The starting design is a 119-residue nanobody set against a bacterial ferrous iron transporter FeoA-like domain-containing protein.

Target sequence: MVPLEFLRAGEWAEVEQVVGDGDWVHRMAELGLRTGCKLQMLRPGSPCMLAVGATKLCLRCDDCGQVLVRPVSDRVRM

Starting nanobody: QVQLQESGGGLVQAGGSLRLSCAASERLSSIYFEGWYRQAPGKEREFVATIRRFGKLYYADSVKGRFTISRDNAKNTVYLQMNSLKPEDTAVYYCAAFLERSGRWYPYWGQGTQVTVSS

A model of the two together, with the target as the first chain:
């Protein structure tokens, strides 16, 4: 698993773990960034842009935590 | 082009210690070292440790109490002190960093350093 911001543009991934302060982790979950969530990196870095379901999110690297993801690079997809 | 270079890897017996370092290939005024990751053969890259901008630390459960991340901003270097090493710590270790360009932070991986822990 890698930091969310390190995904390449267009890469799909699944959230494996959200590490950080409890309040920050809760805020990430409210945005849909929780274990098992699937997402696509649209523009990497910080700030980054993601597709999460039908929503586009803009996130910055935060001192209170990080989102760790598992890239879906070894599976055949639809 | 900026390169991140890890050093301090090698072969060590179980119970031993190693200190990894990571530095940028040139002097940079805007680099943010994020942390350390590792990859064993046939496995996915996994999180080891992170040091956040204002000093908060997070560790993978498998290394808590054995590994310590630190950063020296004056030297543009991040460190991983690895104590009580186990054979399962065998992997290529990568540092991760952000470099700032035009108000954006871009991710970079280091080239990796091999750590081998013999039983």
């Amino acid at each position: 698993m890698v930091p969310l911001e390190f995904l390449r543009a267009g890469e799909w991934a699944e959230v494996e773990q959200v590490v950080g302060d409890g309040d920050w982790v809760h805020r990430m979950a409210e945005l849909g960034l929780r274990t098992g969530c699937k997402l696509q990196m649209l523009r990497p870095g910080s700030p980054c842009m993601l597709a999460v379901g039908a929503t586009k999110l803009c996130l910055r690297c935060d001192d209170c935590g990080q989102v760790l993801v598992r890239p879906v690079s070894d599976r055949v997809r639809m | 082009q900026v390169q991140l270079q890890e050093s301090g890897g090698g072969l060590v017996q179980a119970g031993g210690s190693l200190r990894l370092s990571c530095a940028a290939s040139e002097r940079l005024s805007s680099i943010y070292f994020e942390g350390w990751y590792r990859q064993a053969p046939g496995k996915e890259r996994e999180f080891v440790a992170t040091i956040r901008r204002f000093g908060k630390l997070y560790y993978a459960d498998s290394v808590k109490g054995r590994f310590t991340i630190s950063r020296d901003n004056a030297k543009n270097t991040v460190y991983l002190q690895m104590n009580s090493l186990k054979p399962e710590d065998t992997a290529v270790y990568y540092c991760a960093a952000f470099l700032e360009r035009s108000g954006r932070w871009y991710p970079y991986w280091g080239q990796g350093t091999q750590v081998t822990v013999s039983s």

All structures and binding effects here are a prediction model's presumably reasonable guesses, and none is measured. Numbering is sequential along each chain, with no antibody scheme, and residues belong to the binder unless marked as the target's.

CDR2 lies along the loops carrying target D21 and D63. CDR3 covers target E5 and F6, on a helix, and reaches the loop around target S46. The framework joins in too, with Y37, R45, F47 and W109 gathered at the target's N-terminus. Each design is made from, and compared with, the best so far, called the template.

## Design 1

Q: Is there any binding benefit from R53Y?

A: No benefit and no harm are predicted. In CDR2, arginine and tyrosine both hydrogen-bond to target D63 through the backbone, which probably explains why the side chain matters little. The starting design remains the template.

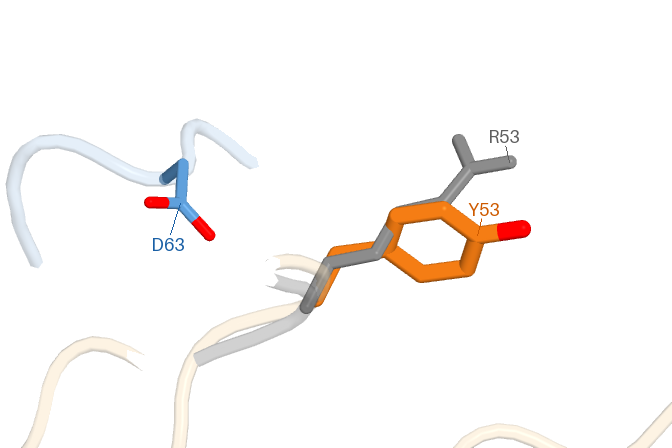
R53Y beside target D63, with the old side chain gray, the new one orange and the target in blue. In every panel, a dashed line is a polar contact in that particular model; the text goes by what most predictions agree on, which may be fewer bonds.

## Design 2

Q: What's the likely effect of G55R/A96W?

A: A large loss in binding is predicted. In the template, G55 grazes target D63 and A96 rests against target F6. The variant cannot be placed reliably. Both mutations replace tiny residues with bulky ones, so crowding is plausible at either site.

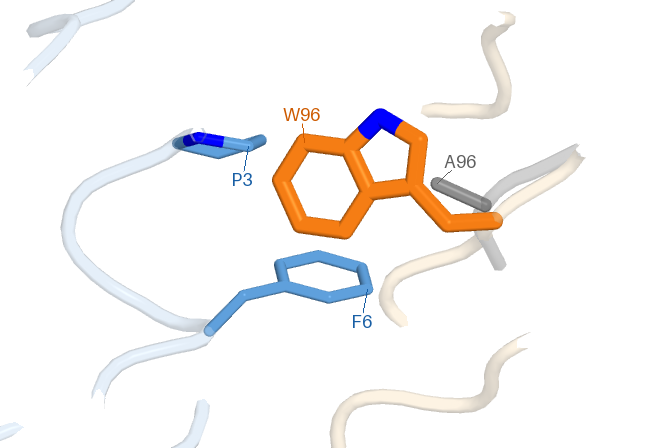
A96W laid onto the template's pose, near target P3 and F6.

## Design 3

Q: Is Y58S/F98R worth making?

A: Probably not; binding is predicted to fall. Y58 lies against target V19 and G20 and hydrogen-bonds to target D21 and the C64 backbone, while F98 meets target E5, F6 and C61. No dependable pose emerges for the variant, perhaps because neither serine nor arginine replaces an aromatic ring's packing.

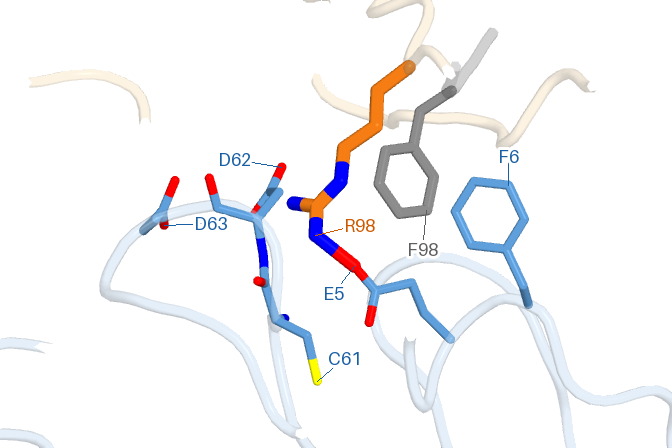
F98R with target E5, F6 and C61 to D63.

## Design 4

Q: Does R53S/Y106E make a better, worse or equivalent binder?

A: An equivalent one, as modelled. S53 still hydrogen-bonds to target D63, although neighbouring F54 loses its backbone bond to that residue. Y106 only brushes target G45 and E106 finds no lasting partner, so little seems at stake there. The template stays.

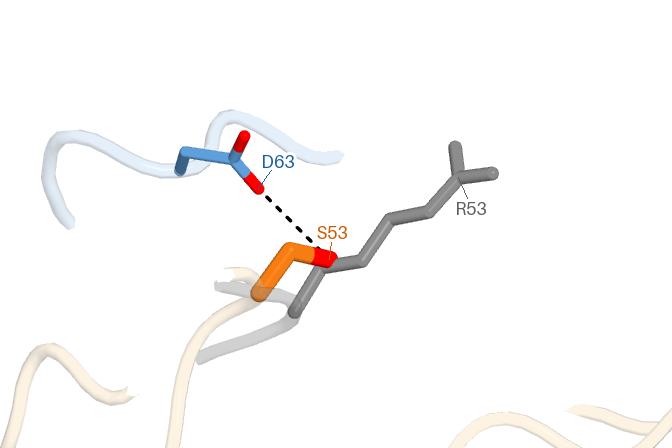
R53S next to target D63.

## Design 5

Q: Does binding gain anything from R52H/R104K?

A: Nothing; the pair is a serious predicted liability. R52 hydrogen-bonds to the target backbone at D62 and G65. R104 does likewise at target P44 and P47, despite the nearby positive charge of target R43. The variant's placement is uncertain. Histidine is shorter than arginine and lysine lacks its branched donor group, so either may fail to keep those bonds.

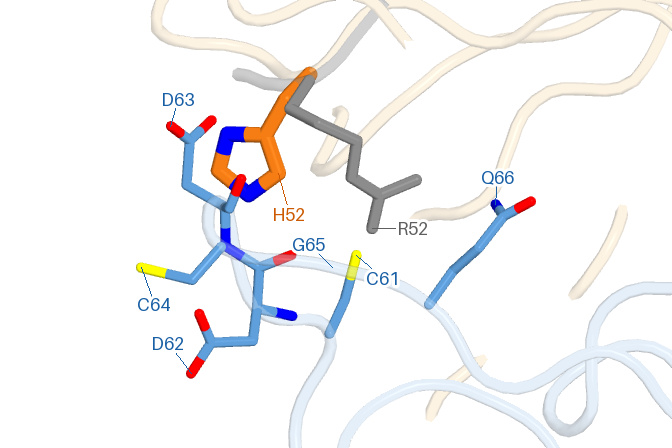
R52H laid onto the template's pose, beside target C61 to Q66.

## Design 6

Q: What is F33I likely to do?

A: A gain in binding is predicted. Neither side chain at this CDR1 position holds a steady target contact, so the effect appears indirect. F47 gains a backbone-to-backbone hydrogen bond with target M1, and W105 settles against target C61. Meanwhile E34 loses its bond to target Q66, and R52 its bond to the target G65 backbone. This design becomes the template.

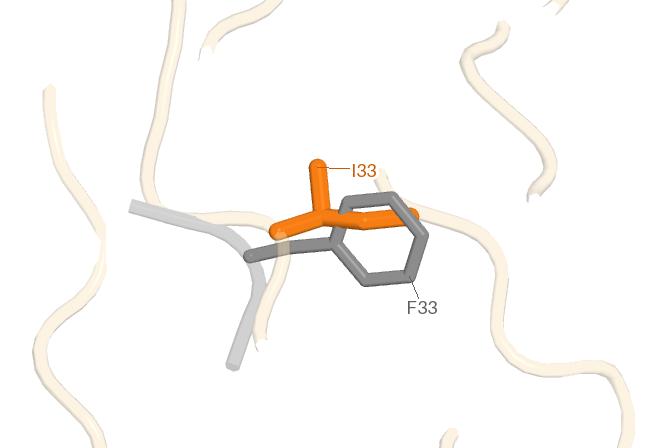
F33I, with no target residue near enough to draw.

## Design 7

Q: Would E34S/Y58F be worth it?

A: Probably, yes; a gain in binding is predicted. E34 now only skims target P3, F6 and Q66, and S34 keeps no regular contact. F58 gives up tyrosine's hydrogen bonds but stays against target G20, C64 and G65, suggesting that the ring matters more than the hydroxyl. Y37 and F47 also gain nonpolar contacts with target L68 and V19, respectively. Neither mutation can be credited alone, and both enter the template.

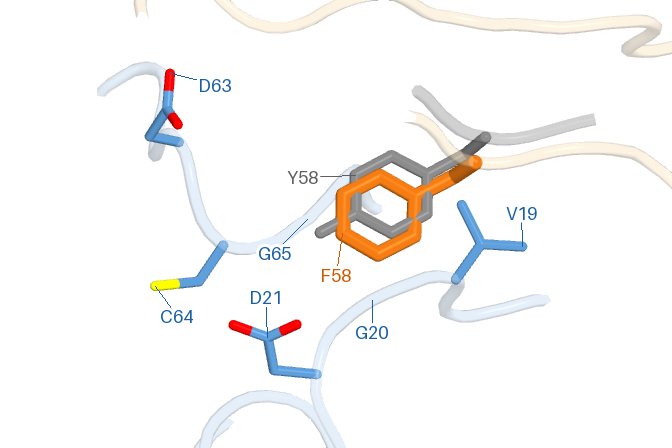
Y58F among target V19 to D21 and D63 to G65.

## Design 8

Q: Is the binder better, worse or equivalent with F98Y?

A: Far worse, by prediction. F98 sits against target E5, F6 and C61, and the tyrosine version has no trustworthy pose. In this template, the added hydroxyl may lack room or a hydrogen-bond partner. The mutation is not kept.

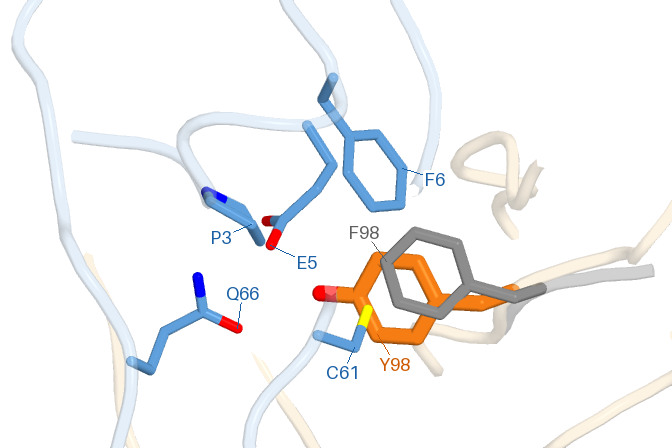
F98Y laid onto the template's pose, near target E5, F6 and C61.

## Design 9

Q: Any binding benefit from F58K/P107F?

A: None; a heavy loss is predicted, and the binder's position is unresolved. F58 covers target G20, C64 and G65, a surface that may suit a flat ring better than a flexible, charged lysine. P107 touches target E5 and F6, and replacing it both adds bulk and frees the CDR3 backbone. Either change could be responsible.

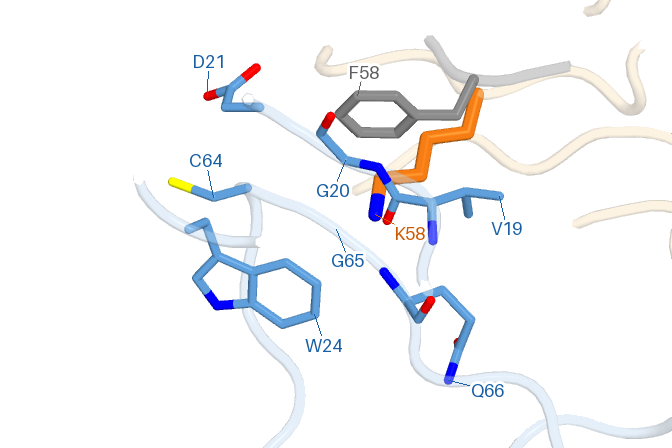
F58K laid onto the template's pose, near target G20, D21, C64 and G65.

## Design 10

Q: What effect is expected from G55L?

A: A steep drop in predicted binding. G55 lightly touches target D63, whereas leucine makes no stable contact. F54 loses its backbone bond to target D63, and the framework slips from target L68 and V19, although T50 and F58 gain contacts. Glycine may permit a CDR2 turn that larger residues strain, which would also fit design 2.

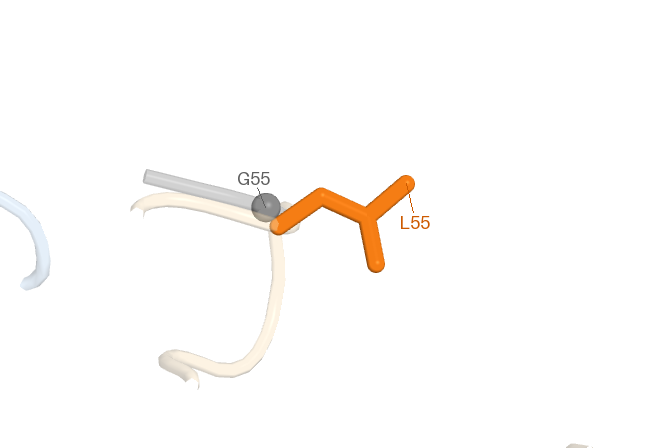
G55L, with no target residue within drawing distance.

## Design 11

Q: Is F58Y/F98Y worthwhile for the binder?

A: Probably not; binding is predicted to fall sharply. The mutations add a hydroxyl to the ring facing target G20, C64 and G65 and to the ring facing target E5, F6 and C61. No convincing pose results. F98Y alone already fares badly in this template, and restoring Y58 does not rescue it.

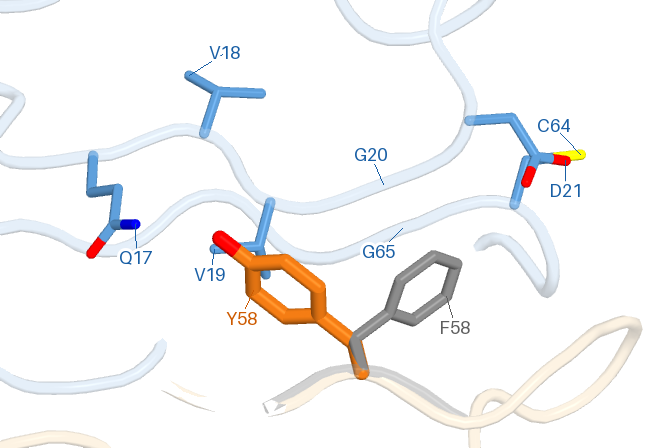
F58Y laid onto the template's pose, near target V19 to D21, C64 and G65.

## Design 12

Q: How does Y108F compare: better, worse or equivalent?

A: It is a far worse binder in the prediction. Both rings make only glancing contact with target F6. Elsewhere, R52 loses a hydrogen bond to target Q66 and the framework loses contact with target L68 and V19, while F58 picks up the latter. The local contacts do not explain so large a fall. The template keeps Y108.

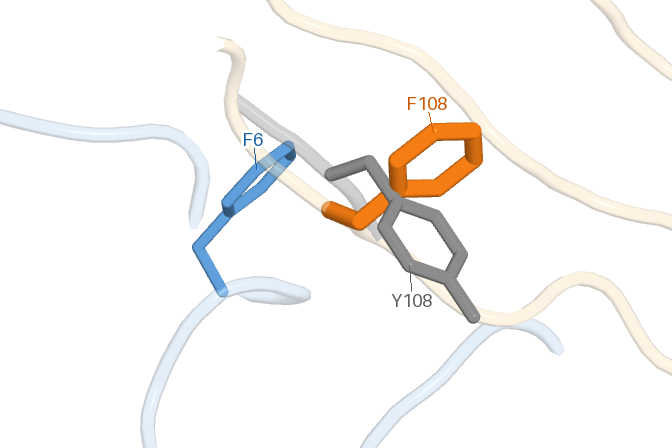
Y108F beside target F6.

## Design 13

Q: Does S34I/F98Y bring any binding benefit?

A: Yes, a predicted benefit. The pose shifts, and Y98 stays against target E5 and F6 while hydrogen-bonding to the target G45 backbone. In CDR1, Y32 gains contact with target S46 and C61, and I33 with target E5.

Like serine, I34 has no persistent target contact, yet it is the only difference from design 8. Its branched, nonpolar side chain may reshape the binder's own packing so that tyrosine fits. Both mutations join the template.

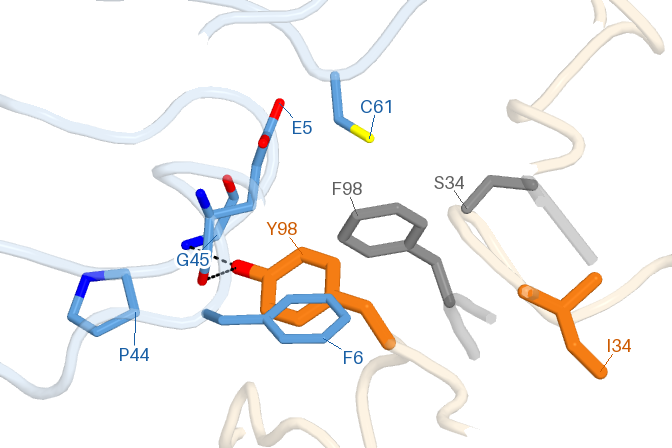
S34I/F98Y with target E5, F6, P44, G45 and C61.

## Design 14

Q: What's the probable result of T50S/Y106L?

A: Binding is predicted to be much weaker. T50 hydrogen-bonds to target Q66, which S50 hardly reaches; threonine's methyl group may help aim the hydroxyl. Y106 has no steady partner, and L106 just grazes target R8. CDR2 also loses the bonds from R52 to target G65 and from R53 to target D63. The two mutations' effects cannot be separated, and neither is kept.

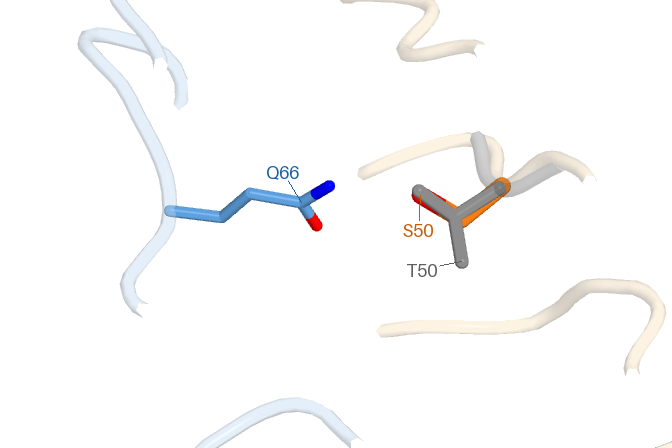
T50S next to target Q66.

## Design 15

Q: Is it worth introducing T50E/Y98K?

A: Probably not; predicted binding falls a long way, and the binder adopts a different pose. Position 50 trades its hydrogen bond to target Q66 for a salt bridge with target R8. K98 still touches target F6 but loses target E5 and G45, and brings its positive charge close to target R8. The new salt bridge apparently cannot make up for these changes.

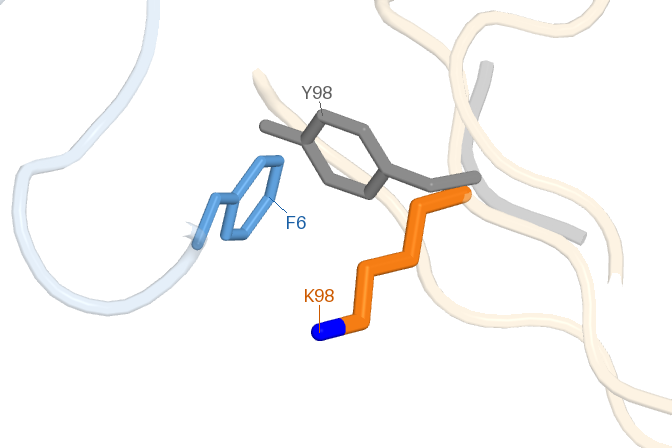
Y98K near target F6, with the template laid onto the new pose.

## Design 16

Q: With A96D/W105M, is the binder better, worse or equivalent?

A: Much worse, as computed. A96 nestles against target F6, a contact that aspartate loses, plausibly because its charge suits the nonpolar ring poorly. W105 lies along target P44, G45 and S46, whereas M105 meets target E5 and F6. The pose shifts, and the CDR1 contacts gained in design 13 disappear. Either mutation may contribute, and the template stays.

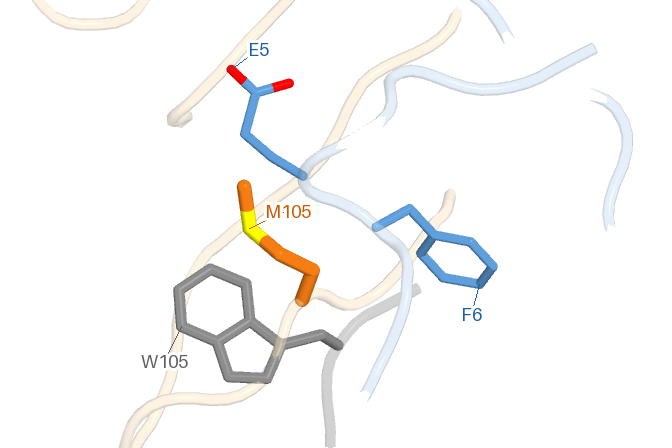
W105M near target E5 and F6, with the template laid onto the new pose.

## The final design

Design 13 is the best overall, with far better predicted binding than the start and a confidently modelled interface. It differs from the start by F33I/E34I/Y58F/F98Y.

Final sequence: QVQLQESGGGLVQAGGSLRLSCAASERLSSIYIIGWYRQAPGKEREFVATIRRFGKLFYADSVKGRFTISRDNAKNTVYLQMNSLKPEDTAVYYCAAYLERSGRWYPYWGQGTQVTVSS

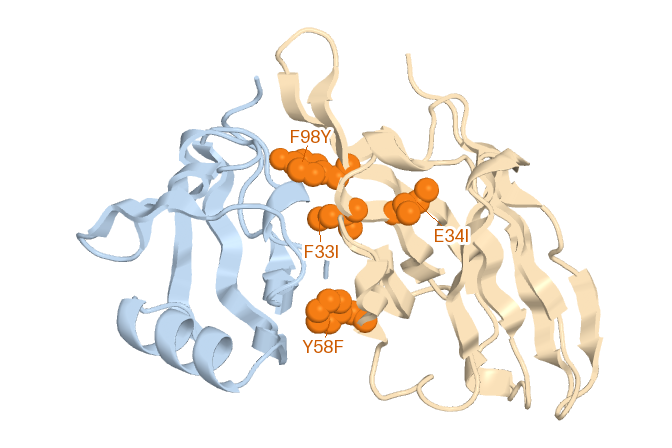
The whole final complex, with the target pale blue, the binder pale orange and the side chains that differ from the start as orange spheres.

The predictions favor a largely nonpolar cradle around target F6, built from I33, Y37, A96, Y98, P107 and W109. Position 96 does best small and uncharged, and position 98 aromatic, with tyrosine favored only alongside I34. Nearby, the broad ring of W105 covers the target loop from P44 to S46, while the R45 backbone and F47 ring hold target M1.

Along target D62 to Q66, they favor hydrogen bonds from T50, R52 and the CDR2 backbone, with glycine at 55 and an aromatic ring at 58. Position 53 tolerates quite different side chains. Salt bridges from K56 to target D21 and from E44 to target R70 complete the modelled interface, though neither position is varied.

The predictions argue against leucine at 55 and against removing the Y108 hydroxyl, even though these positions hardly meet the target. On the less certain evidence of paired mutations, they also disfavor charge at 50, 58, 96 or 98, bulk at 96 or 107, and replacing T50, R52 or W105.